# Tuning a nanobody against a Fur family regulator

The starting design is a nanobody (VHH) modelled against a Fur family ferric uptake transcriptional regulator from Cyclobacteriaceae, possibly just one domain of it. Every structure and binding effect described here is predicted by computation, not measured.

Target sequence: MGNTIARTKILKIISLAKHPVNYSGIKDLVGNSFSRVTIYRMLIRLEKESLIYRFPDLKGDFRYSICSGSEETTPNNHFQCTVCDTVYKLEREPIEVSIPDDYLVHTVQVLTAGICPECKIFKEN

Starting nanobody: QVQLVESGGGLVQAGGSLRLSCAASGFTVSSYDMYWYRQAPGKEREWVAAILWIGDRTEYADSVKGRFTISRDNAKNTVYLQMNSLKPEDTAVYYCYVYRSNSYWGQGTQVTVSA

Structure prediction before any mutation:
Amino acid sequence: MGNTIARTKILKIISLAKHPVNYSGIKDLVGNSFSRVTIYRMLIRLEKESLIYRFPDLKGDFRYSICSGSEETTPNNHFQCTVCDTVYKLEREPIEVSIPDDYLVHTVQVLTAGICPECKIFKEN
Amino acid sequence: QVQLVESGGGLVQAGGSLRLSCAASGFTVSSYDMYWYRQAPGKEREWVAAILWIGDRTEYADSVKGRFTISRDNAKNTVYLQMNSLKPEDTAVYYCYVYRSNSYWGQGTQVTVSA
């Protein structure tokens, strides 16, 4: 019962988030109802079920986002602002990556660093 | 840089009212879900209210439904918590919260409700 509730709540948080979510955000949004161990167990389970994926941001903090309905080898395109630290998922910006033919690719994660539109506007003012 | 600054706390008699304000900077409050949390002495922080960016939908903890109202003023980039019919059990530090790729908490404002 408790694990089903935690799984559902964590998945909902990740699926409704505007940006890929780190552990700190998940913890704060679920509140103190679930231990750190419970949260990580659910994240591992959701990843094993191919419902979410994770990637490290520029500071090595893991971010979690919903897997698309497309193929698992579709590149996940992300942008992290070096001013506000916001990590964006660029869902409609396809990326092509060249890997030698003798490698079997399971996943591609791309993280670009720079200044996001909101911070660019603030900087210009 | 995201900042949240709460104000409006204080001492009030039971049955009274207070209005808390959360002034935000570094982002647009209408673009994110905004939350109020509270923490009573010796207790864990608990969720109180939310205002969702899609549809301006509001949600409340059962303990405050009908007494508290969350709202926002987009022109002032500020979120409010109107607290009516206050009870001693509402005594806590109240925190404004947003998740914008990272968690951001205000410093909190003390609300004390005397019998």

Residues are numbered sequentially along each chain, not by an antibody scheme. Of the nanobody's three binding loops, CDR1 and CDR2 sit by the target loop carrying K18 and H19. CDR3 lies along the target's V21 to L29 and reaches across to R63, T86 and E118. The nanobody's framework joins in, with Y37 and W105 meeting target D28 and E44 meeting target N32.

## 1. What does Y35W do in CDR1?

Y35W is predicted to diminish binding. Tyrosine and tryptophan both rest against target L29, but in the mutant the binder's Y99 loses touch with that leucine and its W105 loses a hydrogen bond to target D28. The larger ring may crowd its neighbours, and the starting design remains the best so far.

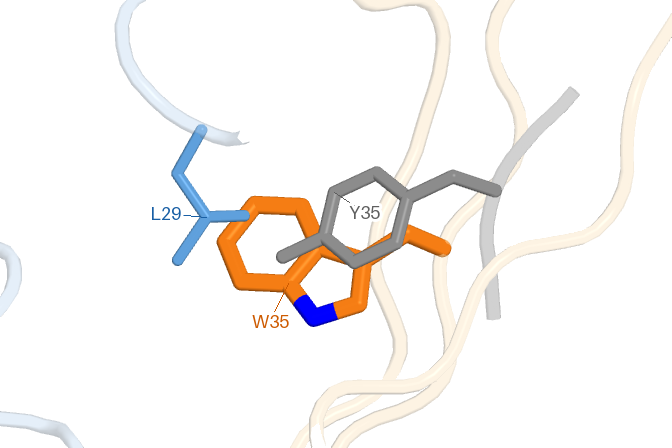
Y35W is shown beside target L29, with the old side chain in gray, the new one in orange and the target in blue. The close-ups each come from a single predicted structure, whose polar contacts are dashed; a bond that most other predictions lack is treated as absent in the text.

## 2. How does L52Y in CDR2 fare?

L52Y leaves predicted binding about the same. Neither leucine nor tyrosine keeps a steady contact with the target here, so the added ring and hydroxyl seem to have nothing to work with. The change is not kept.

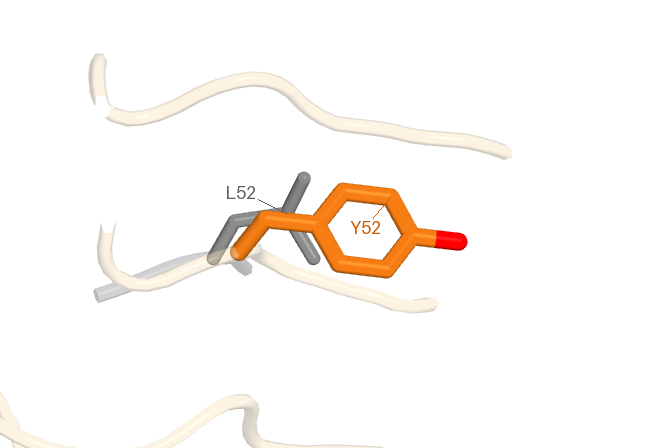
L52Y is shown with no target residue near enough to draw.

## 3. What happens with D33N/L52Y/W53Y, across CDR1 and CDR2?

This mutant is predicted to bind better and becomes the best design so far. Where D33 has no steady contact, N33 forms a hydrogen bond to the backbone of target L16. An amide can donate a hydrogen bond, which a charged aspartate cannot. Y52 now leans on L16, and Y53 takes over the tryptophan's place against target K18.

Elsewhere, binder E59 gains a salt bridge with target K12, while binder R57 comes close to that same positive charge. The hydrogen bond from binder Y37 moves from the backbone of target D28 to that of L29. Binder E44 loses its hydrogen bond to target N32, and binder Y99 leaves L29. L52Y does little alone, and no single change can be credited with the gain.

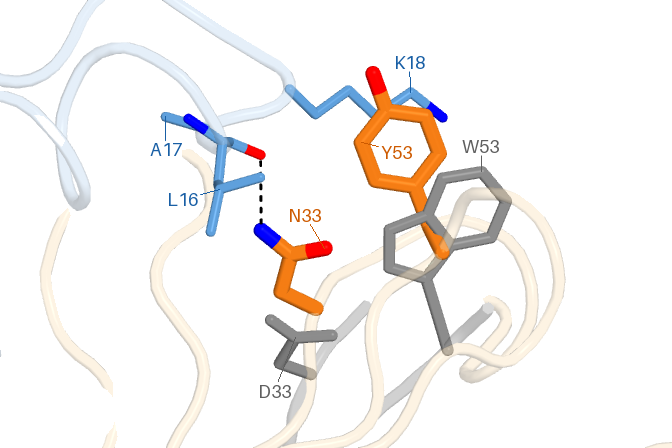
W53Y and D33N are shown with target L16, A17 and K18.

## 4. What is the effect of S31R in CDR1?

The predicted effect of S31R is neutral, so serine stays. The hydrogen bond to target K18 comes from the binder's backbone and survives the swap. Arginine adds a salt bridge with target E118, but the cost of fixing a flexible side chain and stripping away its water may cancel the benefit.

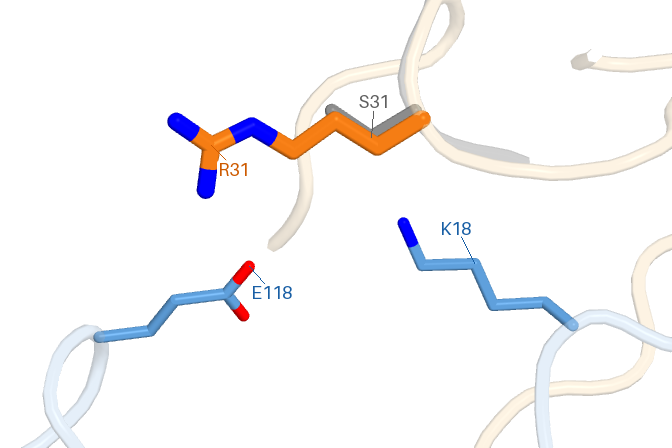
S31R is shown with target K18 and E118.

## 5. How does the design respond to Y32F in CDR1?

With Y32F it is predicted to bind worse. Y32 lies against target K18 and H19 and forms a hydrogen bond to H19. Phenylalanine still touches H19 but loses both that bond and the contact with K18. Binder R100 gains contact with target C84, and binder R57 no longer sits close to target K12, yet these shifts do not compensate. The hydroxyl probably helps hold the ring in place, and tyrosine stays.

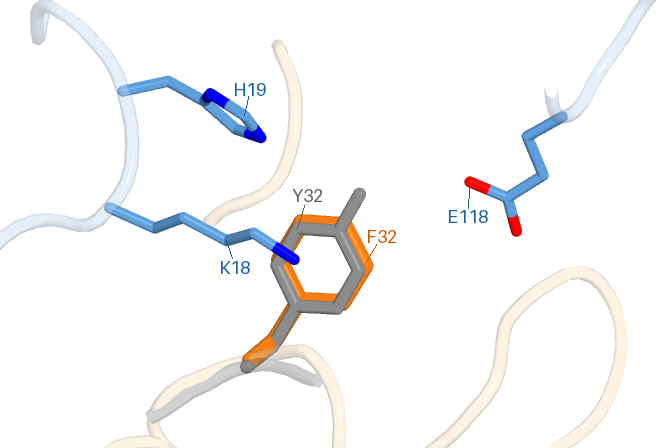
Y32F is shown with target K18, H19 and E118.

## 6. What does S101K do in CDR3?

S101K is predicted to diminish binding greatly. In the best design so far, S101 forms a hydrogen bond to the backbone of target C84 and sits against D85. The mutant cannot be placed reliably on the target, so its contacts are unknown. Although D85 is acidic, a long, positive side chain may be hard to accommodate near target R63.

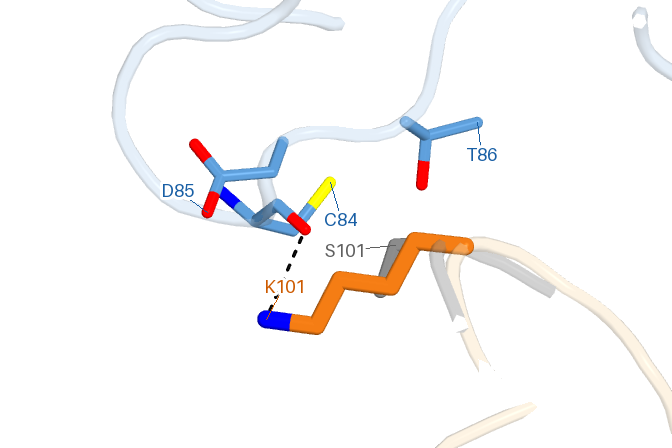
S101K is shown with target C84, D85 and T86.

## 7. What comes of S31Y in CDR1?

Predicted binding is essentially unchanged by S31Y, and the change is dropped. Tyrosine keeps the backbone hydrogen bond to target K18 and adds nothing else. Since serine, arginine and tyrosine fare alike, this position appears to work mainly through its backbone.

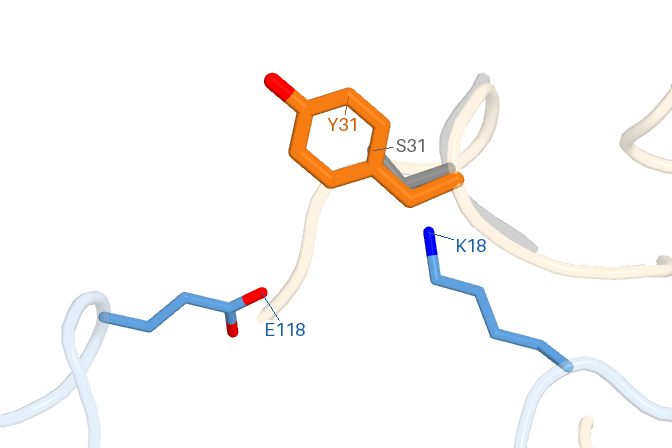
S31Y is shown with target K18 and E118.

## 8. How does S101H in CDR3 fare?

The S101H mutant is predicted to bind about as well as the best design so far. Histidine preserves the hydrogen bond to the backbone of target C84 and the contact with D85, and its own backbone gains a hydrogen bond to target R63. A modest, mostly uncharged ring seems to fit without offering an advantage, so serine stays.

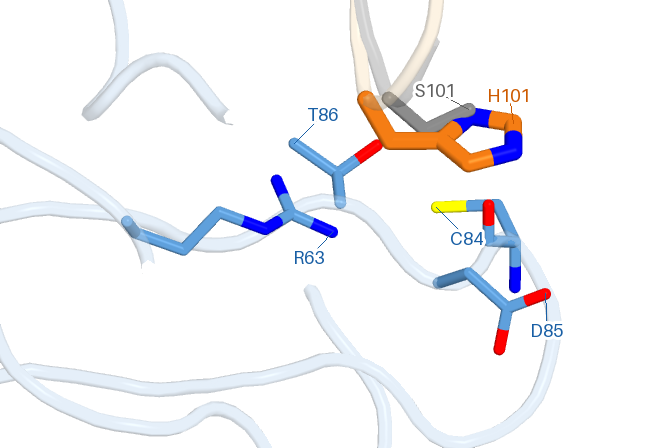
S101H is shown with target R63, C84, D85 and T86.

## 9. What happens with Y52W in CDR2?

The predicted effect of Y52W is negative. Both rings rest on target L16, so the contacts do not explain the difference. Tryptophan's greater bulk may suit this surface less well, and Y52 is retained.

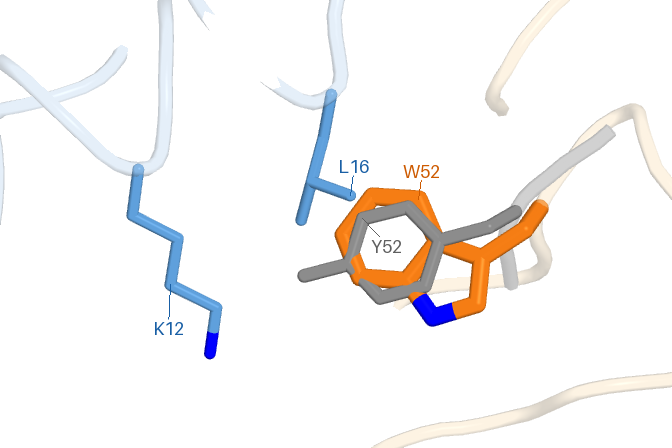
Y52W is shown with target K12 and L16.

## 10. What is the effect of S101W in CDR3?

The S101W mutant is predicted to bind worse. Tryptophan keeps serine's contacts with target C84 and D85, also touches T86, and forms a hydrogen bond from its backbone to target R63. Binder Y37 regains its bond to the backbone of target D28 as well. These added contacts do not account for the loss, though fitting so large a ring may strain the loop. Serine stays.

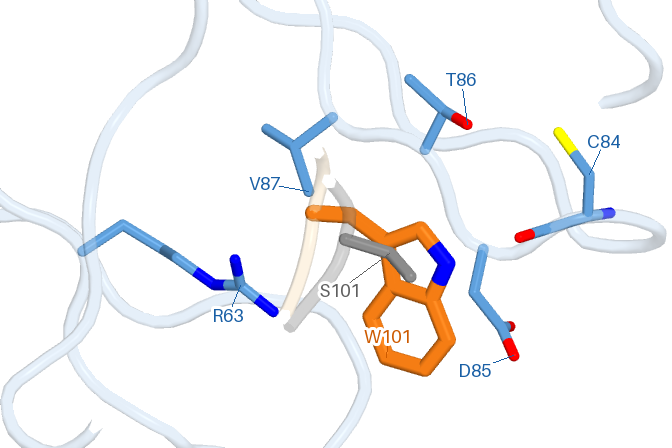
S101W is shown with target R63, C84, D85, T86 and V87.

## 11. What does N33K do in CDR1?

The predicted effect of N33K is strongly negative. It removes the amide that bonds to the backbone of target L16, and no dependable arrangement of the complex emerges. Lysine may be too long for a spot so near the target's backbone, and its charge may be unwelcome beside target K18. N33 is retained.

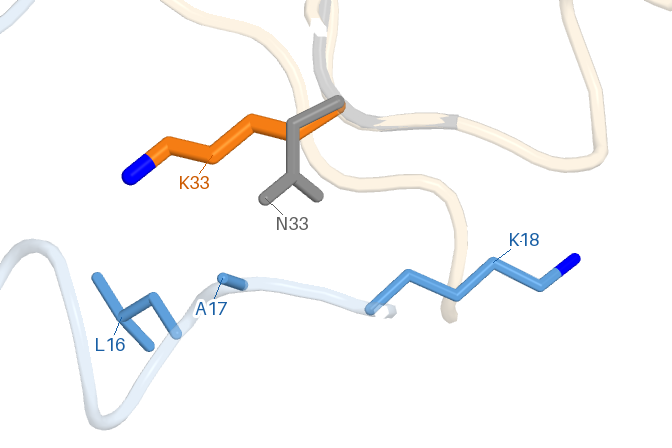
N33K, laid onto the earlier design's pose, is shown with target L16, A17 and K18.

## 12. How does the design respond to Y97F in CDR3?

Y97F is predicted to boost binding, and it joins D33N/L52Y/W53Y in the best design so far. Either ring lies against target D28 and L29. Tyrosine's hydroxyl makes no hydrogen bond to the target here, so removing it may spare the cost of burying an unpaired polar group.

Other contacts shift too. Binder E44 recovers its hydrogen bond to target N32. Binder S101 leaves target D85, gaining one hydrogen bond from its backbone to R63 and another to the backbone of V87.

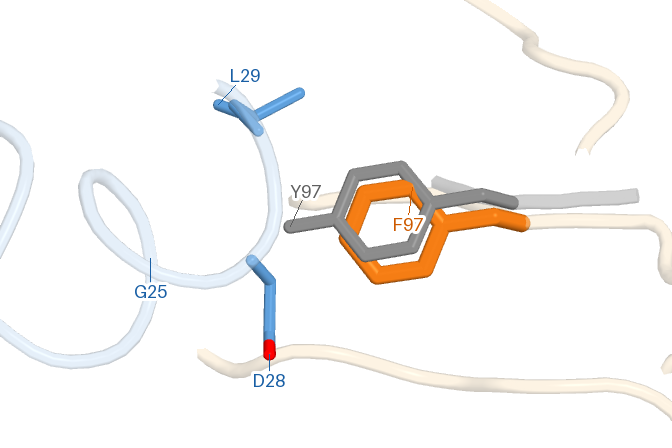
Y97F is shown with target G25, D28 and L29.

## 13. What comes of T28S in CDR1?

T28S makes no appreciable difference to predicted binding. Neither threonine nor serine holds a contact with the target, so losing a methyl group probably goes unfelt at the interface. The change is not carried forward.

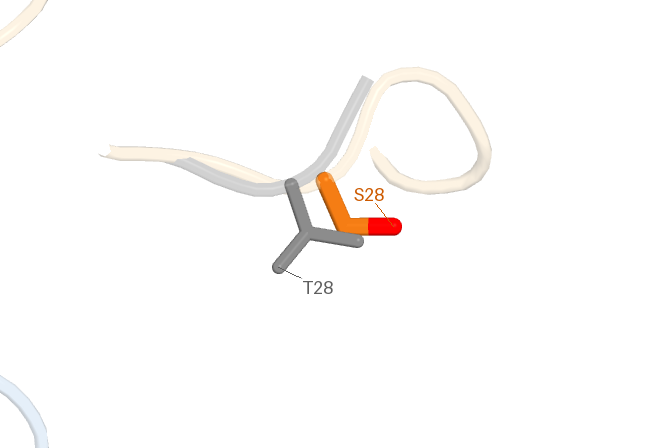
T28S is shown with no target residue close enough to appear.

## 14. What happens with Y32S/Y99R/S101F, across CDR1 and CDR3?

This mutant is predicted to bind far worse and is set aside. It has no reliable placement on the target, so only the old contacts can be described. Y32 covers target K18 and H19. Y99 lies on target V21 and G25 and forms hydrogen bonds to N22 and R63, while S101 engages target R63, T86 and V87.

The changes remove well-seated aromatic rings, bring a positive charge near target R63 and add bulk at position 101. Any of these could contribute, and their effects cannot be separated.

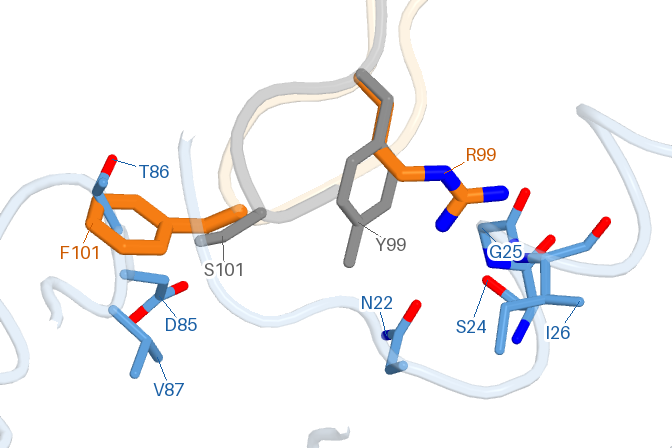
Y99R and S101F, laid onto the earlier design's pose, are shown with target residues including N22, G25, D85, T86 and V87.

## 15. How does R57P in CDR2 fare?

The predicted effect of R57P is positive, making this mutant the best design so far. Arginine only grazes target L16 and proline has no steady contact, so direct contacts offer little explanation. Proline restricts the backbone and may steady CDR2. Removing a positive charge from the neighbourhood of target K12 could also help.

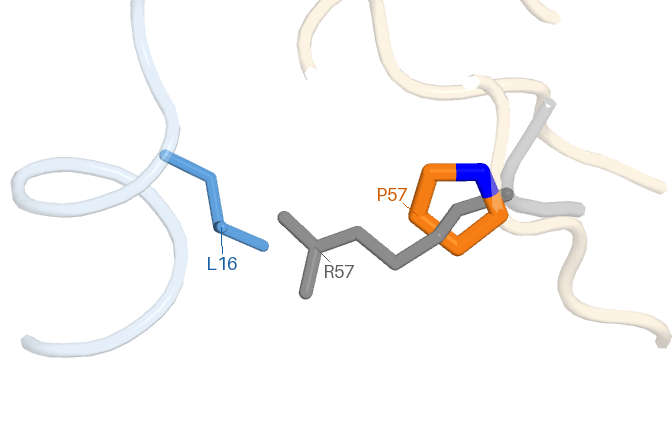
R57P is shown with target L16.

## 16. What is the effect of S31F/E59D/R100Q, across all three loops?

Together these changes are predicted to diminish binding, and none is kept. F31 preserves the backbone hydrogen bond to target K18, and the shorter D59 still forms a salt bridge with target K12. Q100, however, loses arginine's salt bridge with target E118 and merely brushes H19. That lost charge pair is a plausible cause, but no mutant tests it alone.

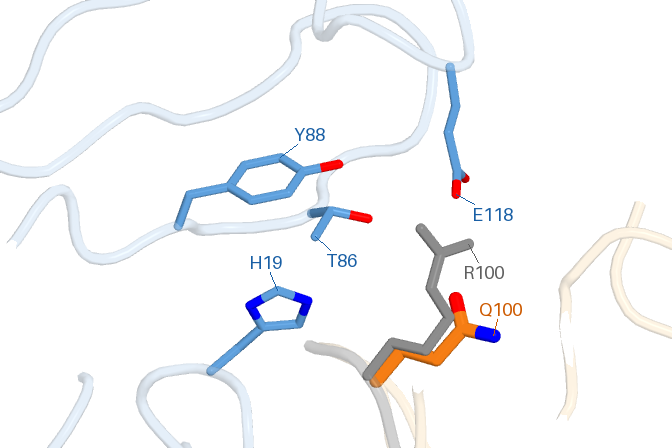
R100Q is shown with target H19, T86, Y88 and E118.

## Which design comes out best?

The best design carries D33N/L52Y/W53Y/R57P/Y97F, gathered from mutants 3, 12 and 15. It is predicted to bind far better than the starting nanobody, and its interface is modelled with confidence.

Final sequence: QVQLVESGGGLVQAGGSLRLSCAASGFTVSSYNMYWYRQAPGKEREWVAAIYYIGDPTEYADSVKGRFTISRDNAKNTVYLQMNSLKPEDTAVYYCFVYRSNSYWGQGTQVTVSA

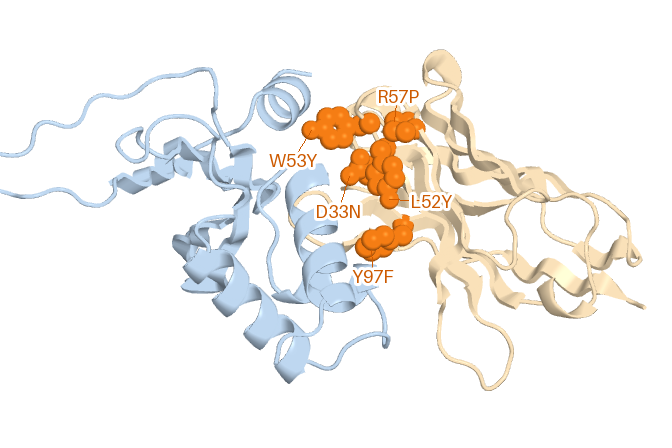
The whole final complex is shown with the target in pale blue, the binder in pale orange and the side chains that differ from the start as orange spheres.

## What does this target want from a binder?

Along the target's V21 to L29, the predictions favor aromatic side chains, supplied by the binder's Y35, F97, Y99 and W105. Around target L16, K18 and H19, they favor tyrosines at binder positions 32, 52 and 53 together with a small neutral amide at 33. A ring hydroxyl appears worthwhile where it has a partner on the target, as at 32, while plain phenylalanine is preferred at 97.

Polar contacts complete the modelled interface. Binder E59 and R100 pair with target K12 and E118, and binder Y37, E44 and S103 form hydrogen bonds to the target's L29 backbone, N32 and D28, respectively. Binder position 101 suits serine or histidine, and proline is favored over arginine at 57. Positions 28 and 31 tolerate the single changes tried.

The predictions argue against lysine at binder positions 33 and 101 and against tryptophan at 35, 52 and 101. Replacing Y99 or R100 also looks risky, although that evidence comes only from combined changes. Overall they favor side chains that match each spot in size and polarity over those that simply add contacts.